# An antibody Fv against a phage tail assembly protein

The starting design was an antibody Fv that sat across a largely helical face of a phage tail assembly protein, with its heavy chain making most of the contacts. Every structure and outcome here was computed, and none was measured in a laboratory.

Target: MNKNNQPAAPVVKLVTPMTRTGGDITEIAITSVLKQAGSLRGLKVYDVLTSSYDSLVILLPRVTSPALTSDEIARMDTWDFCQLANAVVDFLQPNSEPNQADTDATLSVAPLTK

Starting design: VH: QVQLQESGPGLVKPSETLSLTCTVSGFFINILFWHWVRQAPGKGLEWLGVIFGSGVTAYNTPFTSRLTISVDTSKNQFSLKLSSVTAADTAVYYCARRSYSYLDHWGQGTLVTVSS VL: EIVLTQSPDFQSVTPKEKVTITCRASQSVDNDLHWYQQKPDQSPKLLIKHATTLASGIPSRFSGSGSGTDFTLTINSLEAEDAATYYCQQSLGRKSTFGQGTKLEIK

Backbone model:
Amino acid sequence: MNKNNQPAAPVVKLVTPMTRTGGDITEIAITSVLKQAGSLRGLKVYDVLTSSYDSLVILLPRVTSPALTSDEIARMDTWDFCQLANAVVDFLQPNSEPNQADTDATLSVAPLTK
Amino acid sequence: QVQLQESGPGLVKPSETLSLTCTVSGFFINILFWHWVRQAPGKGLEWLGVIFGSGVTAYNTPFTSRLTISVDTSKNQFSLKLSSVTAADTAVYYCARRSYSYLDHWGQGTLVTVSS
Amino acid sequence: EIVLTQSPDFQSVTPKEKVTITCRASQSVDNDLHWYQQKPDQSPKLLIKHATTLASGIPSRFSGSGSGTDFTLTINSLEAEDAATYYCQQSLGRKSTFGQGTKLEIK
Repeated sequence: MNKNNQPAAPVVKLVTPMTRTGGDITEIAITSVLKQAGSLRGLKVYDVLTSSYDSLVILLPRVTSPALTSDEIARMDTWDFCQLANAVVDFLQPNSEPNQADTDATLSVAPLTK
Repeated sequence: QVQLQESGPGLVKPSETLSLTCTVSGFFINILFWHWVRQAPGKGLEWLGVIFGSGVTAYNTPFTSRLTISVDTSKNQFSLKLSSVTAADTAVYYCARRSYSYLDHWGQGTLVTVSS
Repeated sequence: EIVLTQSPDFQSVTPKEKVTITCRASQSVDNDLHWYQQKPDQSPKLLIKHATTLASGIPSRFSGSGSGTDFTLTINSLEAEDAATYYCQQSLGRKSTFGQGTKLEIK
């Protein structure tokens, strides 16, 4: 039996590599810092879960590896930004895969309206 | 738990537009990638296209002139319209959710038959 | 366009046997290659993500290997319930493609 059957922390593969001194960034990981409530300080969860740019430009530097800057996020290919937004929400949504939720059948994220 | 359910007419006449809706429950549609995949009877899976909840799309090349995928965040739904259909468009149509680059949740599928 | 070619198209197998299914990409897809199982009259189900990682709830008799252009799905000690069609899928870039499928039947 494979003892490491837990998913590896997946990476977002950029469609448009980003330039940095020392080499291009071609992939970005969402880190486990996102599991800590402090990563969301100053942010509304609803705004993160609904892809608020202003919320994500604050959140992504805290939870990406390599850590992104706000200037990099502003110049990022829109597709890649959407990929990172998708990964943040997927990271926050446990039991997202089919048949993973045998032990947590009631968790859901519903749209919120203010 | 995320659930996806396809709905729409099961029969469409040739030259008309096939229109399907996927209703998503248990998750916000706004910030994920949502896919349409189809399977003609006895054939393999064919990827049609994808939409991000804000409206950014990509379509499989043979379908770029006929396919429109759209999203309605107020109803937590995304939709497919395929124009000028022929018998070759008869298939089971699936909606699916993307996680990173793989499709982790699928609807049950709905058969659409294109026939006079 | 990235074409995925699976082999074989069809295989009749005996329970408890080891089964190997391959998927070849027309150009490198790194590890963005995923495997799905589809039983008759059912939706596809994710088996393997990122070439090698089992999806949650998938039995350990399934495994995936490879990177770049050549990928393998292995079923160690086949069970009767594994009779299904298997697809590889890639999503490098903005578009996605599926392989043509490999149908497994139990003798």

Numbering is sequential along each chain. Heavy-chain CDR-H1 lay against target Leu49, Thr50, Asn86 and Val89, CDR-H2 covered target Trp79 and Cys82, and CDR-H3 hydrogen-bonded to target Gln83 and Asp90. The light chain reached target Lys13, Val15 and Asp77.

## The helical face and its borders

The first variant put methionine in place of heavy-chain Phe33 and tyrosine in place of heavy-chain Arg98. The phenylalanine had touched target Trp79, Cys82, Gln83 and Asn86, and the arginine had hydrogen-bonded to Gln83. The modelled interaction got weaker. In a shifted pose, methionine held only Gln83 and tyrosine found no lasting partner, so either loss could have been responsible.

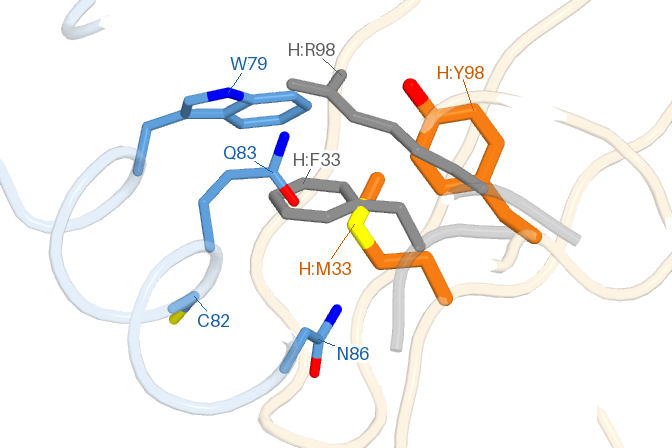
Methionine and tyrosine in place of heavy-chain Phe33 and Arg98 near target Trp79, Cys82, Gln83 and Asn86, with old side chains gray, new ones orange and target residues blue. In every panel, a dashed line is a polar contact in that particular model; only those that persist from model to model count as bonds in the text.

Next came arginine in place of heavy-chain Ser99 and tyrosine in place of light-chain Arg94. The serine had hydrogen-bonded to target Asp90, while Arg94 had lain against target Val15 and Trp79 and formed a salt bridge with target Asp77. The calculation strongly disfavored the pair. No reliable pose emerged to show why.

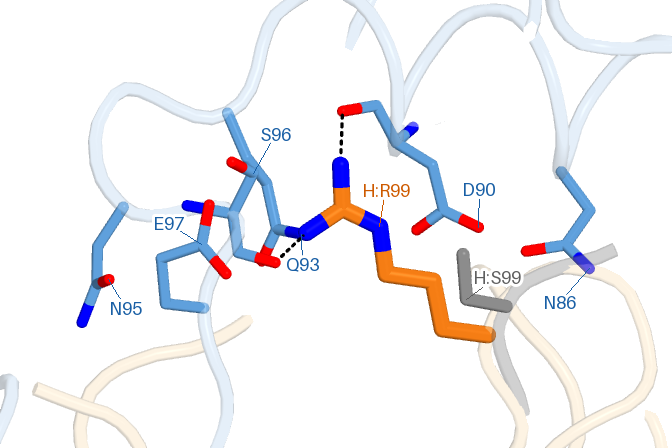
Arginine in place of heavy-chain Ser99, with target Asn86, Asp90 and Gln93.

Tryptophans went in place of heavy-chain Gly26, which had no consistent contact, and heavy-chain His105, which had hydrogen-bonded to the backbone of target Ser96. Predicted binding stayed about the same. The rings met target Val109 and target Glu97 and Pro98, respectively, suggesting that bulk at these edges added little.

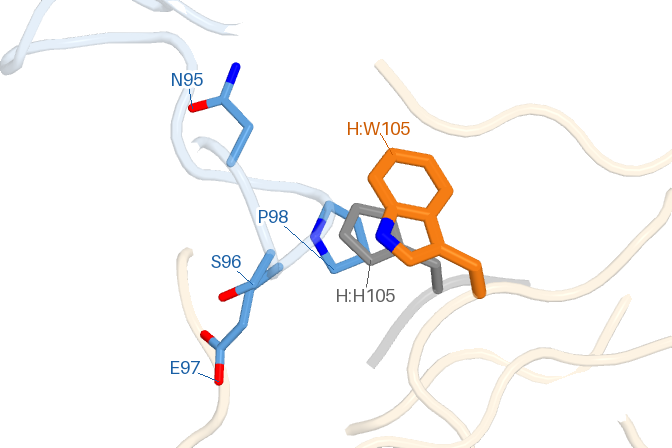
Tryptophan in place of heavy-chain His105, near target Ser96, Glu97 and Pro98.

Another variant carried proline in place of heavy-chain Phe28, which had touched target Tyr46 and Pro111, and arginine in place of heavy-chain Leu32, which had touched target Asn86 and Val89. The calculation was essentially indifferent. Proline made no stable contact, while arginine kept Val89, bonded to the Asn86 backbone and formed a salt bridge with target Asp90. Gain and loss may have cancelled.

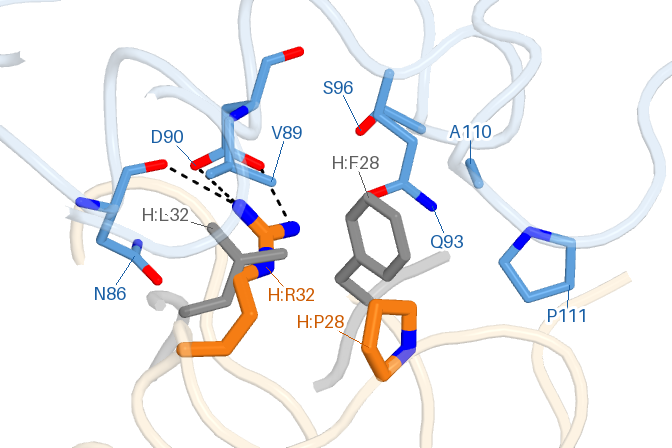
Proline and arginine in place of heavy-chain Phe28 and Leu32, near target Asn86, Val89, Asp90 and Pro111.

Tryptophan in place of that same heavy-chain Leu32 was then paired with glycine in place of light-chain Arg94, the partner of target Asp77. The modelled interaction got much weaker. The pose moved, with tryptophan against target Asn86, Asp90 and Gln93 and glycine only grazing target Val15 and Trp79. The lost salt bridge was a plausible cause, though the larger ring may have contributed.

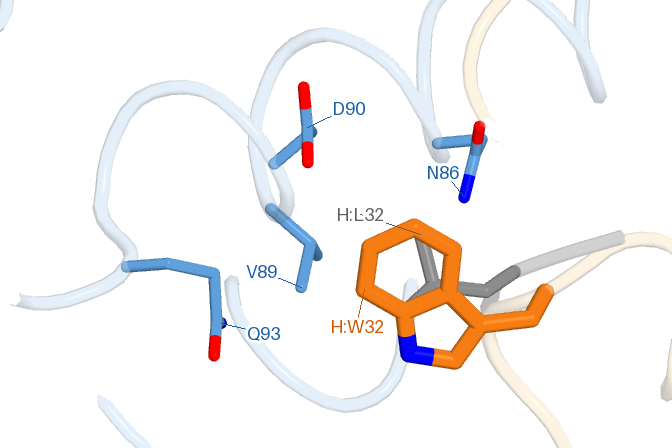
Tryptophan in place of heavy-chain Leu32, near target Asn86, Val89, Asp90 and Gln93.

## Around target Trp79 and Asp90

Serine went in place of heavy-chain Ala58, which had rested on target Trp79, and tyrosine in place of light-chain Leu92, which had no regular partner. The pair was favored by the calculation and became the working design. Serine stayed on Trp79, tyrosine brushed target Lys13, and light-chain Asp30 also came against that lysine. These modest changes did not reveal which swap mattered.

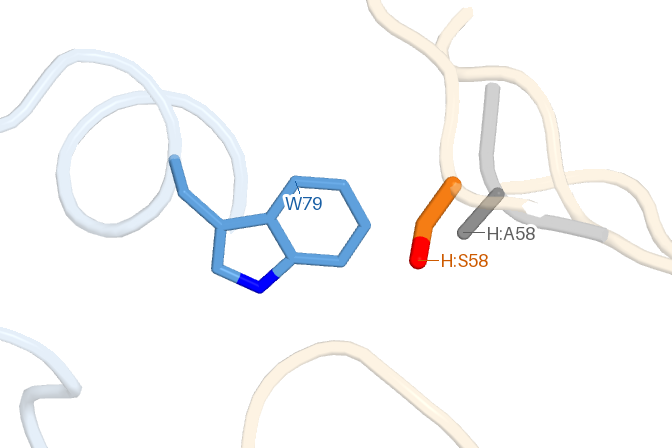
Serine in place of heavy-chain Ala58, beside target Trp79.

On this background came glutamine in place of heavy-chain Arg98 and arginine in place of heavy-chain Ser99, the hydrogen-bond partners of target Gln83 and Asp90. The modelled interaction was about as strong as before. Glutamine scarcely reached target Asn86, while arginine formed a salt bridge with Asp90. The pose shifted and heavy-chain Phe27 and Phe28 lost packing, perhaps offsetting any gain.

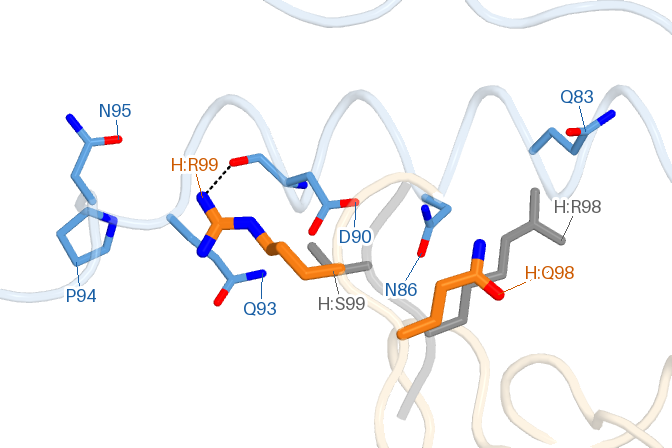
Glutamine and arginine in place of heavy-chain Arg98 and Ser99, near target Gln83, Asn86 and Asp90.

Arginine in place of heavy-chain Ser99 returned, now with proline in place of light-chain Gly93, which had grazed target Val15 and Trp79. This was predicted to weaken binding greatly. Arginine again paired with target Asp90 and proline met Val15, but the binder moved and lost hydrogen bonds to target Gln83 and Asn86. The new contacts apparently could not repay that displacement.

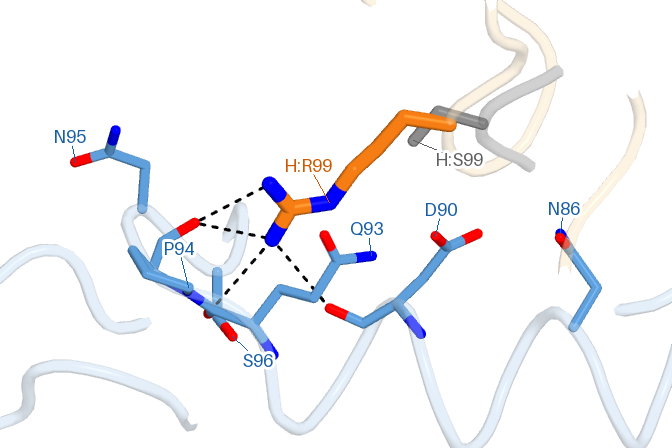
Arginine in place of heavy-chain Ser99, near target Asp90, Gln93 and Pro94.

The next variant had isoleucine in place of heavy-chain Val50, which lay against target Trp79, and glutamine in place of heavy-chain Thr57, which skimmed it. It was disfavored by the calculation. Both new residues met Trp79 much as before, leaving no local explanation, although heavy-chain Phe28 and Asn30 lost contacts farther away.

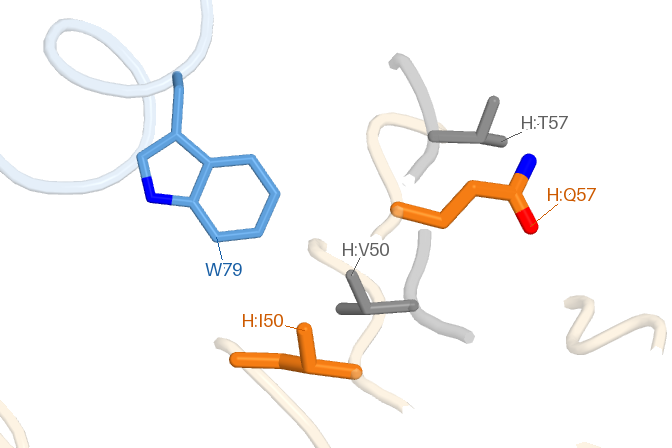
Isoleucine and glutamine in place of heavy-chain Val50 and Thr57, beside target Trp79.

## CDR-H3 and its neighbors

A single swap put tryptophan in place of heavy-chain Tyr100, which had touched target Pro10 and Asp90. The modelled interaction got stronger, and this became the working design. Tryptophan kept those contacts and the backbone hydrogen bond to Asp90, while adding target Ala87 and Phe91. Its larger ring probably covered more of this nonpolar patch.

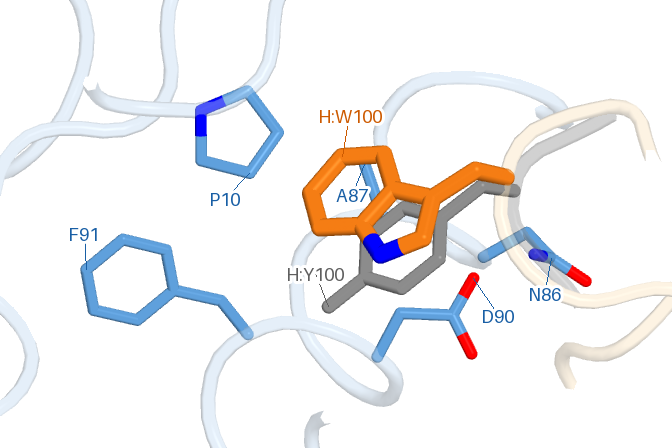
Tryptophan in place of heavy-chain Tyr100, near target Pro10, Ala87, Asp90 and Phe91.

Arginine in place of heavy-chain Ser99, still bonded to target Asp90, was then tried alone. It was predicted to weaken binding. The salt bridge formed, but heavy-chain Asn30 and Ile31 lost some of their contacts. Complementary charge seemed insufficient to pay for accommodating a long side chain here.

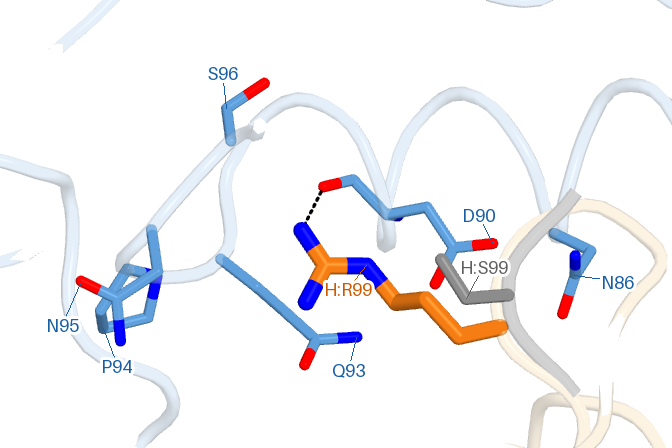
Arginine in place of heavy-chain Ser99, near target Asn86, Asp90 and Gln93.

Histidine in place of heavy-chain Arg97, which had hydrogen-bonded to target Ser96, came with leucine in place of light-chain Arg94, which had engaged target Val15, Asp77 and Trp79. The variant was heavily disfavored by the calculation and gave no trustworthy pose. Every variant lacking light-chain Arg94 had fallen sharply, suggesting that it was an anchor, although it was never swapped alone.

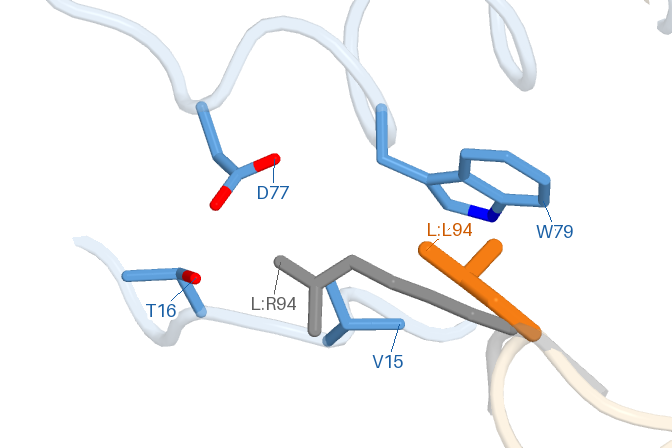
Leucine in place of light-chain Arg94, laid onto the earlier design's pose near target Val15, Asp77 and Trp79.

Tyrosine next went in place of heavy-chain Ser101, which had no persistent target contact. The modelled interaction got far weaker. Tyrosine hydrogen-bonded to target Gln83 and the backbone of target Lys13, yet the pose changed and heavy-chain Phe27 and Phe28 lost packing. The ring may have fitted only by displacing the binder.

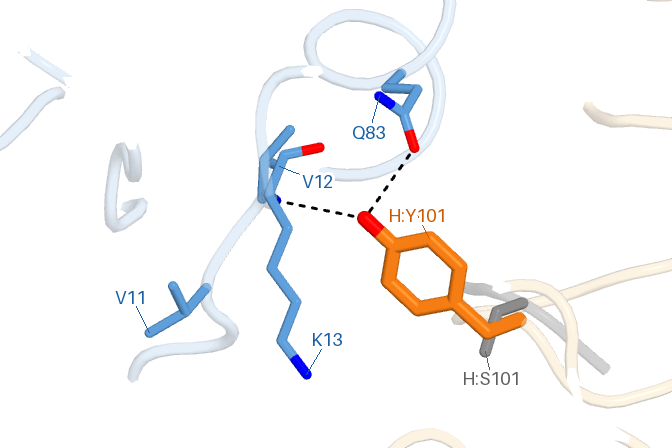
Tyrosine in place of heavy-chain Ser101, near target Val12, Lys13 and Gln83.

## The target helix from Trp79 to Asn86

Glutamine went in place of heavy-chain Phe33, which spanned target Trp79, Cys82, Gln83 and Asn86, and tyrosine in place of heavy-chain Trp100, which covered target Pro10, Ala87, Asp90 and Phe91. The calculation favored this variant, making it the working design. Glutamine hydrogen-bonded to Gln83 and Asn86, and in the adjusted pose heavy-chain Phe52 gained Trp79 and Gln83. Tyrosine retained Pro10 and Asp90. Only the glutamine distinguished this design from the earlier working design with Tyr100, so it earned the credit, probably by pairing its amide with the target's amides.

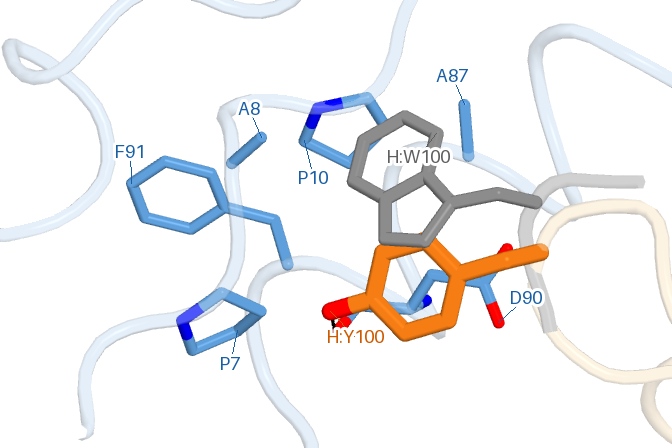
Tyrosine in place of heavy-chain Trp100, near target Pro10, Ala87, Duplicate-free Asp90 and Phe91.

Serine in place of heavy-chain Gln33, the partner of those amides, was combined with phenylalanine in place of heavy-chain Val56, which touched target Trp79 and Cys82. Predicted binding hardly changed, and neither swap was kept. As the pose shifted, serine only just reached target Asn86, while phenylalanine added target Thr78. Extra packing may have balanced the lost hydrogen bonds.

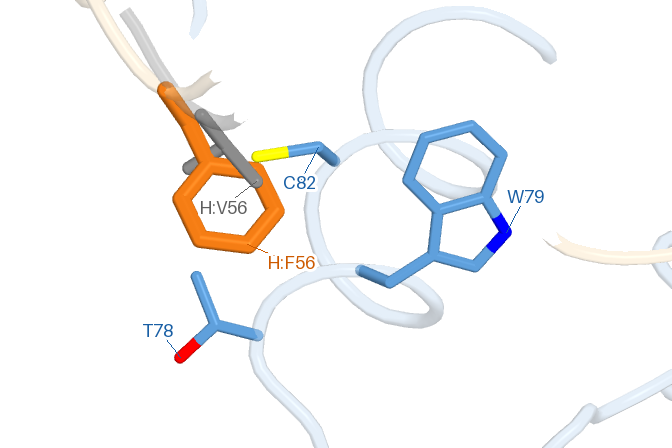
Phenylalanine in place of heavy-chain Val56, near target Thr78, Trp79 and Cys82.

## The whole interface

The best design carried glutamine in place of heavy-chain Phe33, serine in place of heavy-chain Ala58 and tyrosine in place of light-chain Leu92. The calculation favored it over the start by a wide margin and placed its interface with confidence.

Final design: VH: QVQLQESGPGLVKPSETLSLTCTVSGFFINILQWHWVRQAPGKGLEWLGVIFGSGVTSYNTPFTSRLTISVDTSKNQFSLKLSSVTAADTAVYYCARRSYSYLDHWGQGTLVTVSS VL: EIVLTQSPDFQSVTPKEKVTITCRASQSVDNDLHWYQQKPDQSPKLLIKHATTLASGIPSRFSGSGSGTDFTLTINSLEAEDAATYYCQQSYGRKSTFGQGTKLEIK

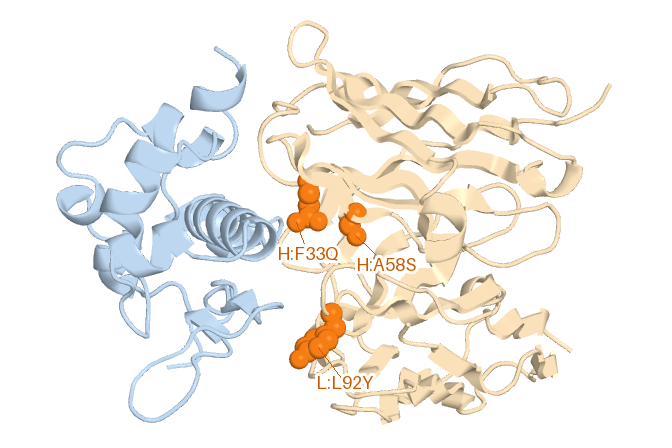
The final complex, with the target pale blue, the binder pale orange and side chains that differ from the start as orange spheres.

The predictions favored a polar center with nonpolar packing around it. At the center, heavy-chain Gln33 offered an amide to target Gln83 and Asn86, and compact heavy-chain Ser99 hydrogen-bonded to target Asp90. Hydrophobic heavy-chain Ile31 and Leu32 covered target Val89, while heavy-chain Val50, Phe52 and Val56, with the small Ser58, surrounded target Trp79. Heavy-chain position 100 suited an aromatic ring against target Pro10; tryptophan was preferred alongside heavy-chain Phe33 but went untested with Gln33.

On the light chain, the predictions favored complementary charges: Arg94 against target Asp77, and light-chain Asp30 and Asp32 against target Lys13, which light-chain Asn31 and Tyr92 also contacted. They argued against arginine at heavy-chain position 99, a bulky ring at heavy-chain position 101 and, on the evidence of paired swaps, removing light-chain Arg94. A new salt bridge or hydrogen bond often brought no predicted gain when existing contacts were lost with it.